The target is the large ribosomal subunit protein uL16c.

Target sequence: MLSPKKTRFRRQHRGRMKGLSSRGNQICFGKYGLQALEPAWITSRQIEAGRRAMTRNARRGGKIWVRIFPDKPVTIRPAETRMGSGKGSPEFWVSVVKPGRILYEMDGVTKNVAKRAIGIAASKMPIRTQFIFSEIK

Starting binder sequence: GYEELIEAFAGYPYALIPLFMEILEEYEEKGKDPELRRLLIKALNILKKSFPDERDDFQKVADLVKQGASVEEIENAMVDVVIKLMQ

The predicted pose of the binder on its target:
Amino acid sequence: MLSPKKTRFRRQHRGRMKGLSSRGNQICFGKYGLQALEPAWITSRQIEAGRRAMTRNARRGGKIWVRIFPDKPVTIRPAETRMGSGKGSPEFWVSVVKPGRILYEMDGVTKNVAKRAIGIAASKMPIRTQFIFSEIK
Amino acid sequence: GYEELIEAFAGYPYALIPLFMEILEEYEEKGKDPELRRLLIKALNILKKSFPDERDDFQKVADLVKQGASVEEIENAMVDVVIKLMQ
Repeated sequence: MLSPKKTRFRRQHRGRMKGLSSRGNQICFGKYGLQALEPAWITSRQIEAGRRAMTRNARRGGKIWVRIFPDKPVTIRPAETRMGSGKGSPEFWVSVVKPGRILYEMDGVTKNVAKRAIGIAASKMPIRTQFIFSEIK
Repeated sequence: GYEELIEAFAGYPYALIPLFMEILEEYEEKGKDPELRRLLIKALNILKKSFPDERDDFQKVADLVKQGASVEEIENAMVDVVIKLMQ
């Protein structure tokens, strides 16, 4: 007989080479989202501008999720004078975004309120984006 | 400055939109500075050319800027256009 032992939990699909969903390209937390349609480096300042815009427009009942994090540092240095004295030069941080990535999610508001708030956040992004919503609650 | 960035982004109109919003914020902070007003109009003229289907929408935003409308009114009008583009 039988069997195969159970191995631990099956993780049915792990790799990205076939048939799996791309990471970060589907709504996971709310009903509404902002999705990138172009690749970009989105700065931490731009991310915060979008977050503030959504928070201001979510009224009291809204919940907001920021799905990207600016984890990549970008160094600004003058080519000819950089030598240990660059301490104090500002660095900025970006999130590397690929087409399809969900940037923000929102819930706890009506669709019209969400579309407005997300539209303001879209006005802070340097790329083409789209409004999406989950048809399955 | 801003003028050079506006010209550099003429081929990247989606990037020009957040630049416009940044200039609009400074425009309010500096008491509706006339040079910043000129730059807002310059950006909108480029956006009208870049998005011909929304030309009248961007012209409406430009008219508000020329009329000295509140920054809130200008921002809301721009967001209305962005919502149309977001399809």

Every structure described here, and every gain or loss in binding, is computed rather than measured.

The first candidate carries N76D, and its predicted engagement with the target intensifies greatly. Asn76, in the binder's fifth helix, hydrogen bonds with the target's Arg116. Aspartate keeps a backbone hydrogen bond to that arginine and adds a salt bridge. The two side chains are almost the same shape, so the gain probably comes from placing a negative charge beside a positive one. This candidate becomes the working design.

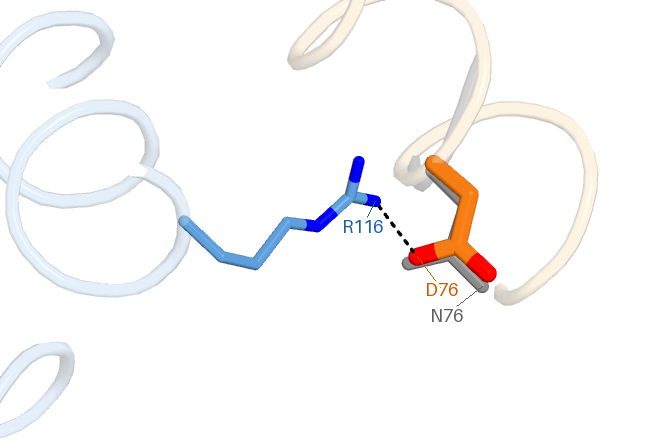
N76D beside the target's Arg116, with the old side chain in gray, the new one in orange and the target in blue. Each close-up shows one of several predicted models, with close polar atoms joined by dashes; the discussion ignores those that don't recur across predictions.

Y14Q probably impairs binding severely, according to the prediction. Tyr14, in the binder's second helix, rests against Ile127 and Arg128 in a target loop. Glutamine reaches the same residues, but it may be a poor substitute for a broad aromatic ring, which can cover both a hydrophobic side chain and the long stem of an arginine. Tyr14 stays.

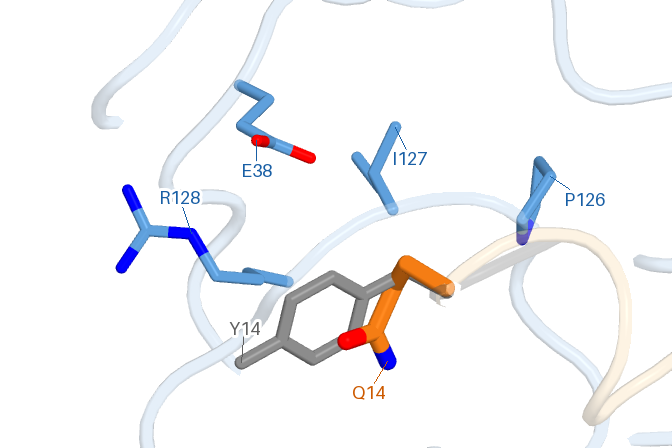
Y14Q with the target's Glu38, Pro126, Ile127 and Arg128.

Carrying I17K, the binder is predicted to bind far worse than the working design. Ile17, also in the second helix, lies against the target's Ser123. Lysine keeps that contact and adds hydrogen bonds to the backbone of the target's Met125 and Ile127. These evidently do not compensate, perhaps because confining a charged group at the interface costs more than they return. The change is dropped.

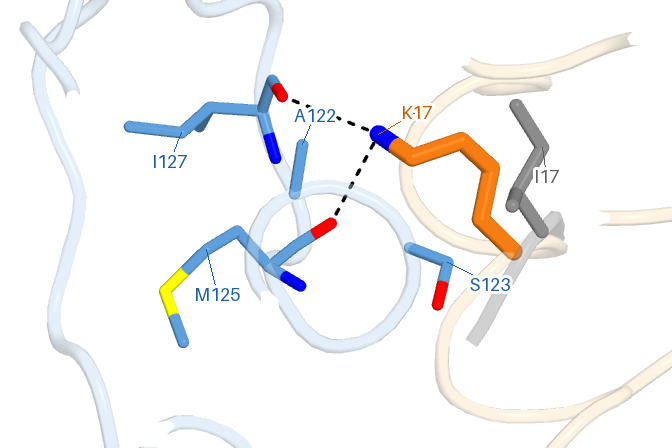
I17K with the target's Ala122, Ser123, Met125 and Ile127.

What is modeled next is E22Y, and it appears to weaken binding greatly. Glu22, in the binder's second helix, forms a salt bridge with Arg45 in a target helix. With tyrosine, the complex has no reliably predicted arrangement, so the new contacts cannot be described. Exchanging the arginine's charged partner for a bulky neutral ring is a plausible cause. Glu22 is retained.

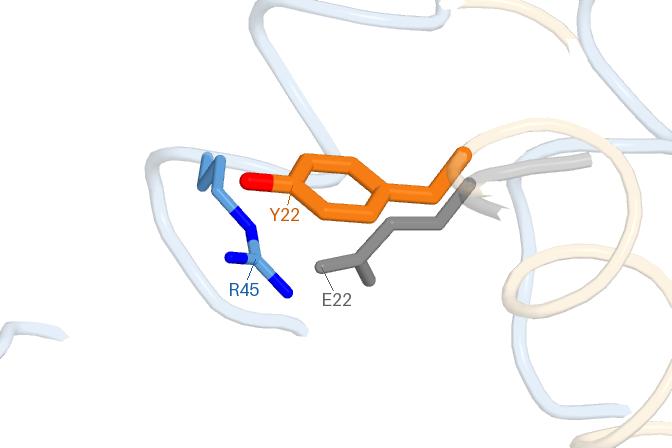
E22Y with the target's Arg45.

With I83V, the modeled complex seems much more loosely bound. In the working design, Ile83 of the fifth helix contacts the target's Arg116 and Gly119, whereas valine touches Lys115 instead. Valine is only one carbon smaller, which suggests that this position needs the full reach of isoleucine to fit against the target helix. Isoleucine stays.

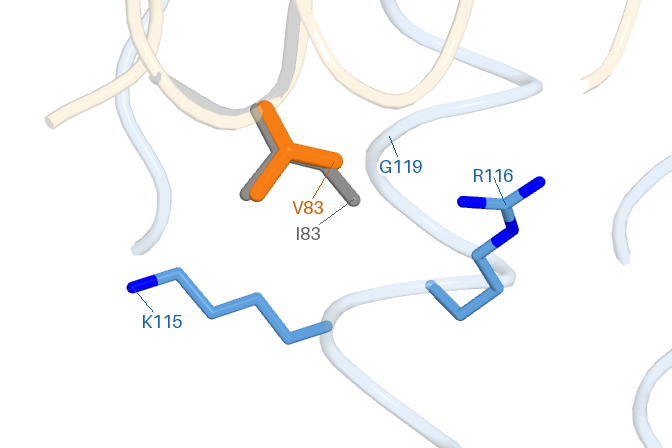
I83V with the target's Lys115, Arg116 and Gly119.

The Y14E variant's predicted engagement with the target fades sharply. The binder's Tyr14 lies against the target's Ile127 and Arg128, but with glutamate there the binder finds no dependable placement. An acid might seem a natural partner for Arg128, yet this result, like that for glutamine, suggests that the ring's surface matters more here. The working design is unchanged.

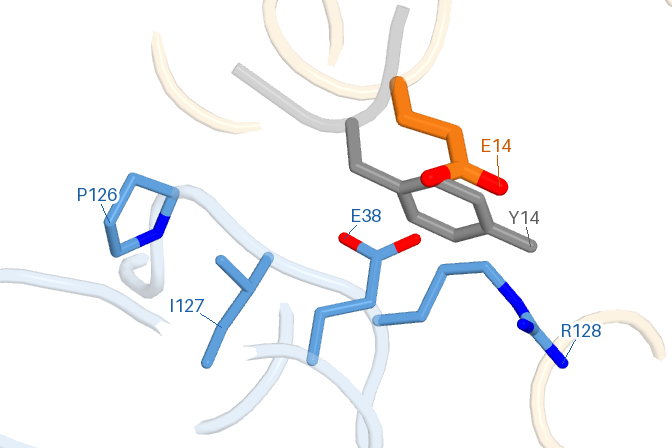
Y14E with the target's Glu38, Pro126, Ile127 and Arg128.

F9L probably improves binding, as modeled. Position 9 lies in the binder's first helix, and neither phenylalanine nor leucine makes lasting contact with the target. Elsewhere, however, the binder's Ala15 gains a contact with the target's Pro126. The effect appears indirect: the smaller side chain may let the neighboring second helix settle differently against the target loop. F9L joins N76D in the working design.

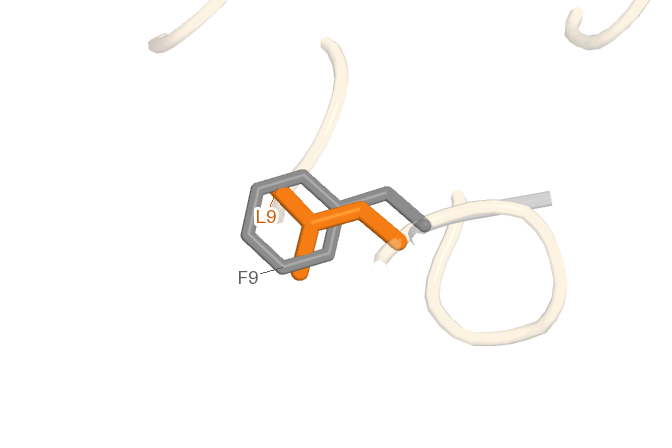
F9L, with no target residue close enough to be drawn.

Carrying Y14T, the binder is expected to bind worse than the working design. Threonine still touches the target's Ile127 and Arg128, as tyrosine does, but the adjacent binder residue, Ala15, loses its backbone-to-backbone hydrogen bond with the target's Pro126. The ring may therefore help hold this stretch of the binder against the loop. Tyr14 again remains.

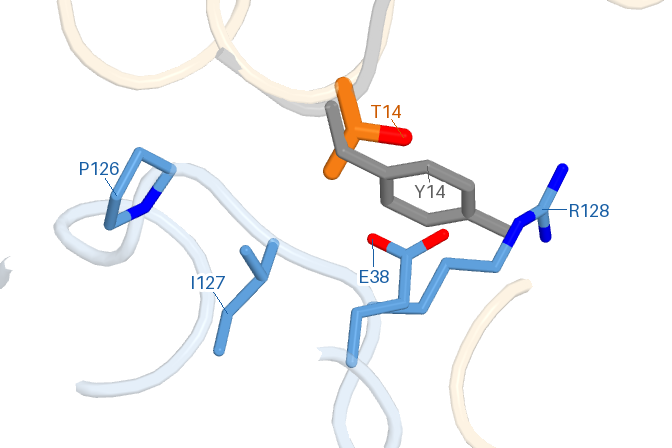
Y14T with the target's Glu38, Pro126, Ile127 and Arg128.

The next change modeled is P18S, and it appears to enhance binding. Pro18, in the binder's second helix, nestles against the target's Lys124, Met125 and Pro126. Serine keeps only Lys124 as a partner, but donates a hydrogen bond to its backbone, which proline cannot do. In the fifth helix, the binder's Asp76 gains close packing with the target's Arg116, while its Met86 loses touch with the target's Gly119. A small polar side chain seems to suit this spot, where the target helix gives way to a loop. P18S is carried forward.

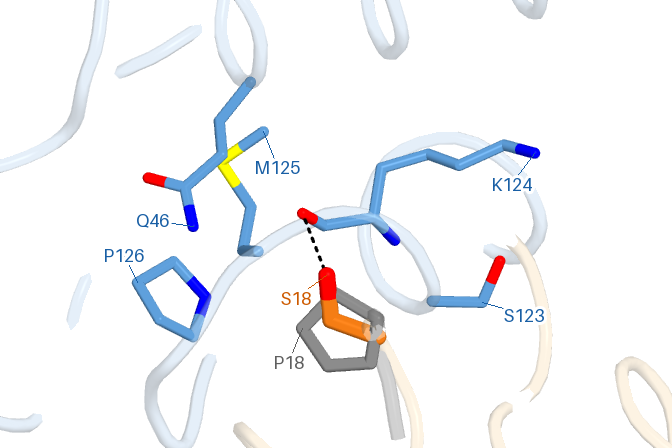
P18S with the target's Gln46, Ser123, Lys124, Met125 and Pro126.

With V79F, the predicted complex seems far more loosely bound. Val79, in the binder's fifth helix, fits against the target's Arg116, Gly119 and Ile120. Phenylalanine leaves the binder's placement uncertain. Because glycine has no side chain, it lets a partner helix come very close, and a large ring probably cannot fit in so shallow a space. Valine is kept.

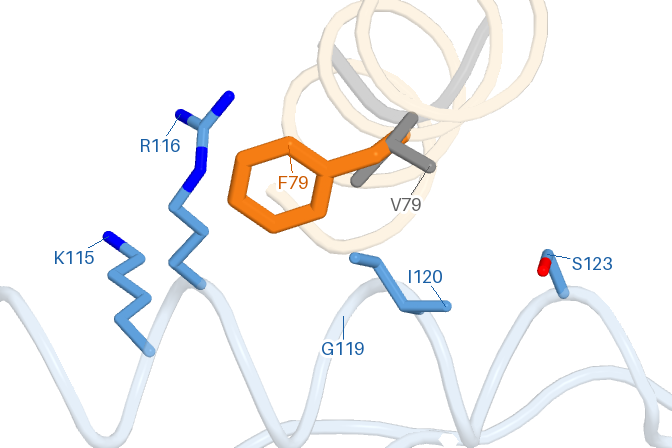
V79F with the target's Lys115, Arg116, Gly119, Ile120 and Ser123.

The D80R variant's computed engagement with the target falls steeply. Asp80, in the binder's fifth helix, forms a salt bridge with the target's Arg116, whereas arginine makes no persistent contact. The binder's Asp76, Val79 and Ile83 also lose their packing against Arg116. Reversing the charge likely repels that side chain and disturbs the whole cluster around it. The change is discarded.

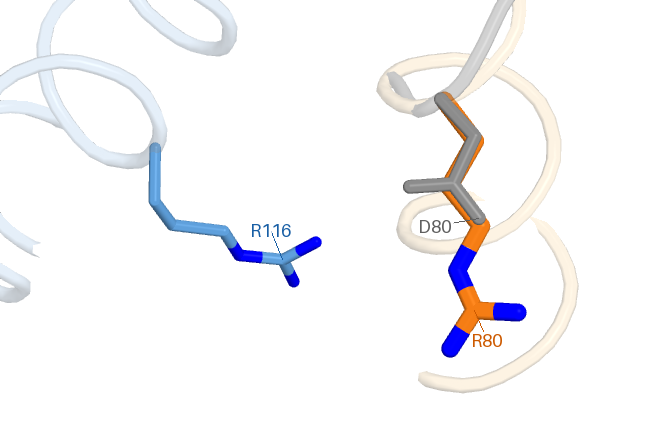
D80R with the target's Arg116.

D76Y is predicted to impair binding heavily. Like the binder's Asp76, tyrosine lies against the target's Arg116 and makes a backbone hydrogen bond to it, but the salt bridge is gone. Aspartate thus outperforms both the neutral asparagine and the neutral tyrosine, which points to charge as the valuable feature at this position. Asp76 stays.

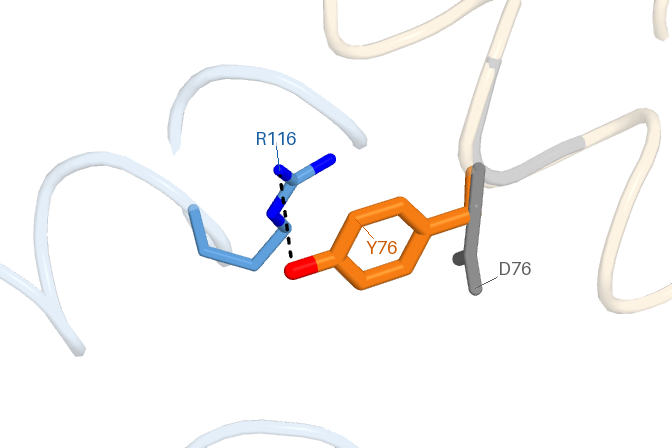
D76Y with the target's Arg116.

Carrying E75P, the binder is modeled as binding much worse than the working design. Glu75, in the fifth helix, forms a salt bridge with the target's Lys124 in the starting design but by now only grazes it, and proline has no stable target contact. So marginal a loss hardly explains the result. Proline lacks a backbone amide hydrogen and may distort the helix that carries Asp76 and Asp80. Glu75 is retained.

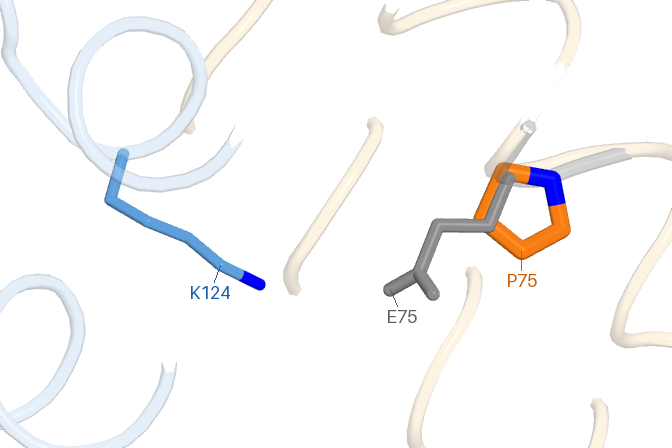
E75P with the target's Lys124.

M21L is modeled next, and it appears to weaken binding markedly. Methionine and leucine both touch the target's Ser123 from the binder's second helix. With leucine, however, other contacts disappear: the binder's Ile17, Asp76 and Val79 lose their packing against the target's Ser123, Arg116 and Gly119, respectively. Branched leucine may fit less easily than flexible methionine and so shift both binding helices. Met21 stays.

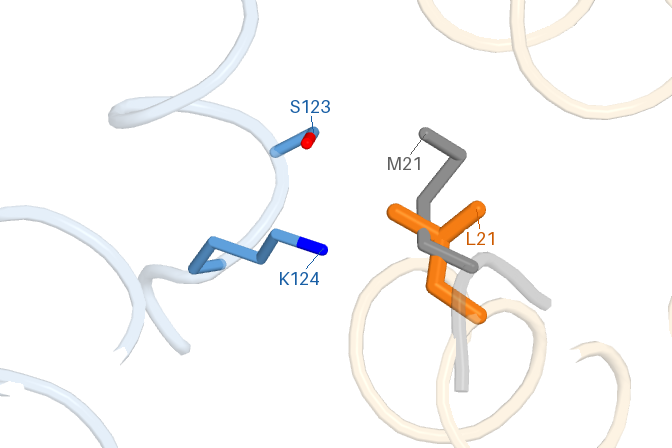
M21L with the target's Ser123 and Lys124.

With V79L, the computed complex seems much less tightly bound. The binder's Val79 sits against the target's Arg116, Gly119 and Ile120, while the leucine variant yields no trustworthy arrangement. Leucine is hydrophobic too and just one carbon larger. Taken with the phenylalanine result, this suggests a tight limit on size. The working design keeps valine.

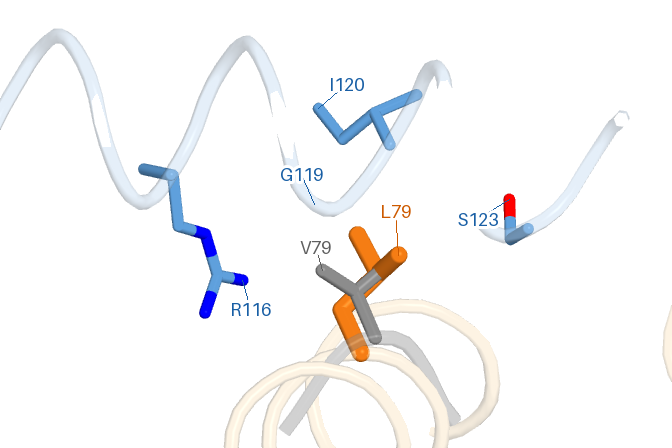
V79L with the target's Arg116, Gly119, Ile120 and Ser123.

The I17P variant's predicted engagement with the target drops drastically. The binder's Ile17 touches the target's Ser123, but with proline the model cannot settle on how the proteins meet. Proline offers less hydrophobic reach and may strain the second helix. Neither it nor lysine appears to reproduce isoleucine's nonpolar fit, and Ile17 remains.

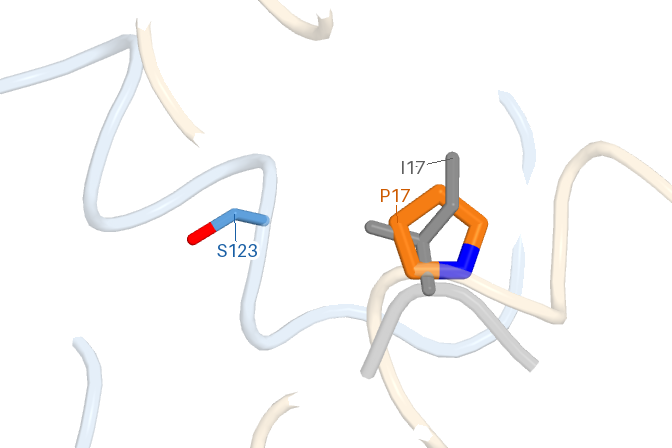
I17P with the target's Ser123.

I83P probably does great harm to binding, by the prediction. The binder's Ile83 now rests against the target's Lys115 and Arg116, and the proline variant has no well-defined position on the target. Like valine, proline is shorter than isoleucine, and it probably also disrupts the fifth helix. The change is not adopted.

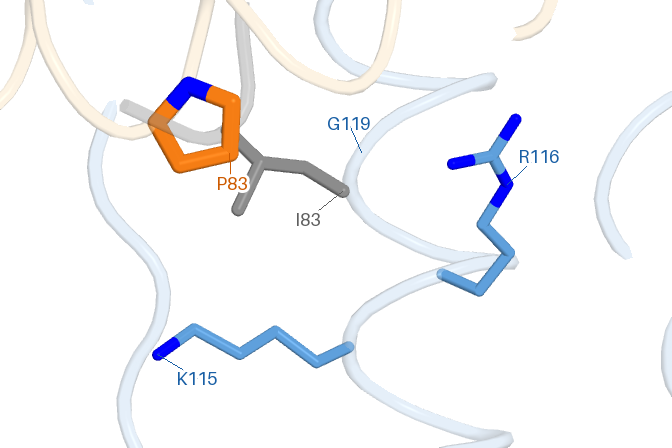
I83P, laid onto the earlier design's pose, with the target's Lys115, Arg116 and Gly119.

Carrying S18M, the binder is expected to bind far worse than the working design. The binder's Ser18 touches the target's Lys124 and hydrogen bonds to its backbone. With methionine, no convincing complex emerges. Its side chain cannot donate that bond and is probably too long for a site that accommodates serine or proline. Ser18 is kept.

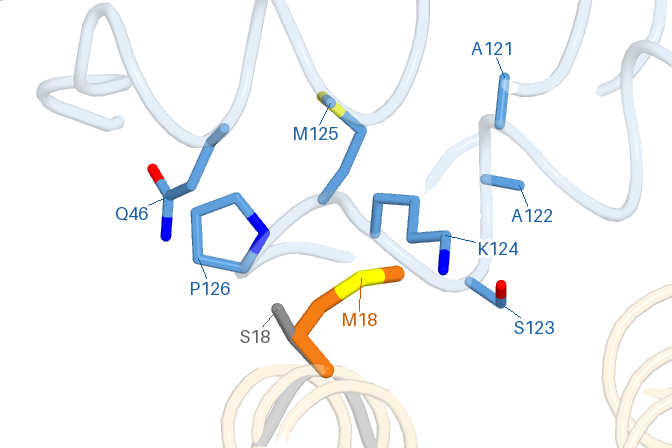
S18M, laid onto the earlier design's pose, with the target's Gln46, Ala121, Ala122, Ser123, Lys124, Met125 and Pro126.

The best design overall combines F9L, P18S and N76D. It is predicted to bind far better than the starting design, and its interface is modeled with confidence.

Final binder sequence: GYEELIEALAGYPYALISLFMEILEEYEEKGKDPELRRLLIKALNILKKSFPDERDDFQKVADLVKQGASVEEIEDAMVDVVIKLMQ

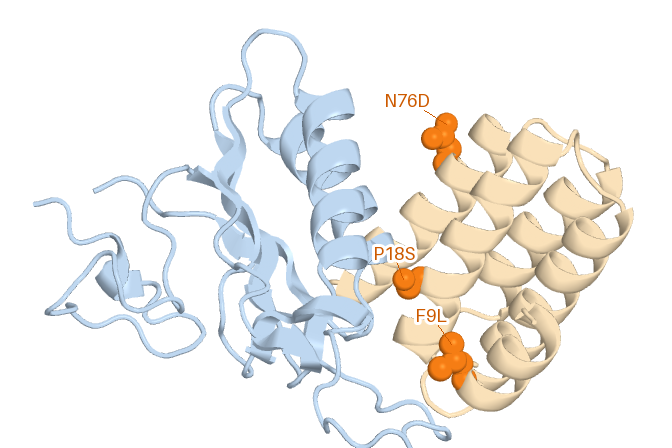
The whole final complex, with the target in pale blue, the binder in pale orange and the side chains that differ from the start as orange spheres.

The predictions favor a binder that meets this target's arginines Arg116 and Arg45 with acids: Asp76 and Asp80 for the first, and Glu22 for the second. They also favor closely fitted nonpolar side chains along the target helix from Lys115 to Lys124, with compact Val79, longer Ile83, Ile17 and flexible Met21. The binder's Val82 and Met86 extend this surface, though neither is varied here. At the adjoining target loop, the preference is for aromatic Tyr14 against Ile127 and Arg128, Ala15 beside Pro126, and a small hydrogen bond donor, Ser18, at the backbone of Lys124. Away from the interface, leucine is favored over phenylalanine at binder position 9.

The same predictions argue against removing or reversing those acidic charges, adding bulk at binder positions 18 or 79, shortening 83, putting leucine at 21 or lysine at 17, giving up the ring at 14, and introducing proline at 17, 75 or 83.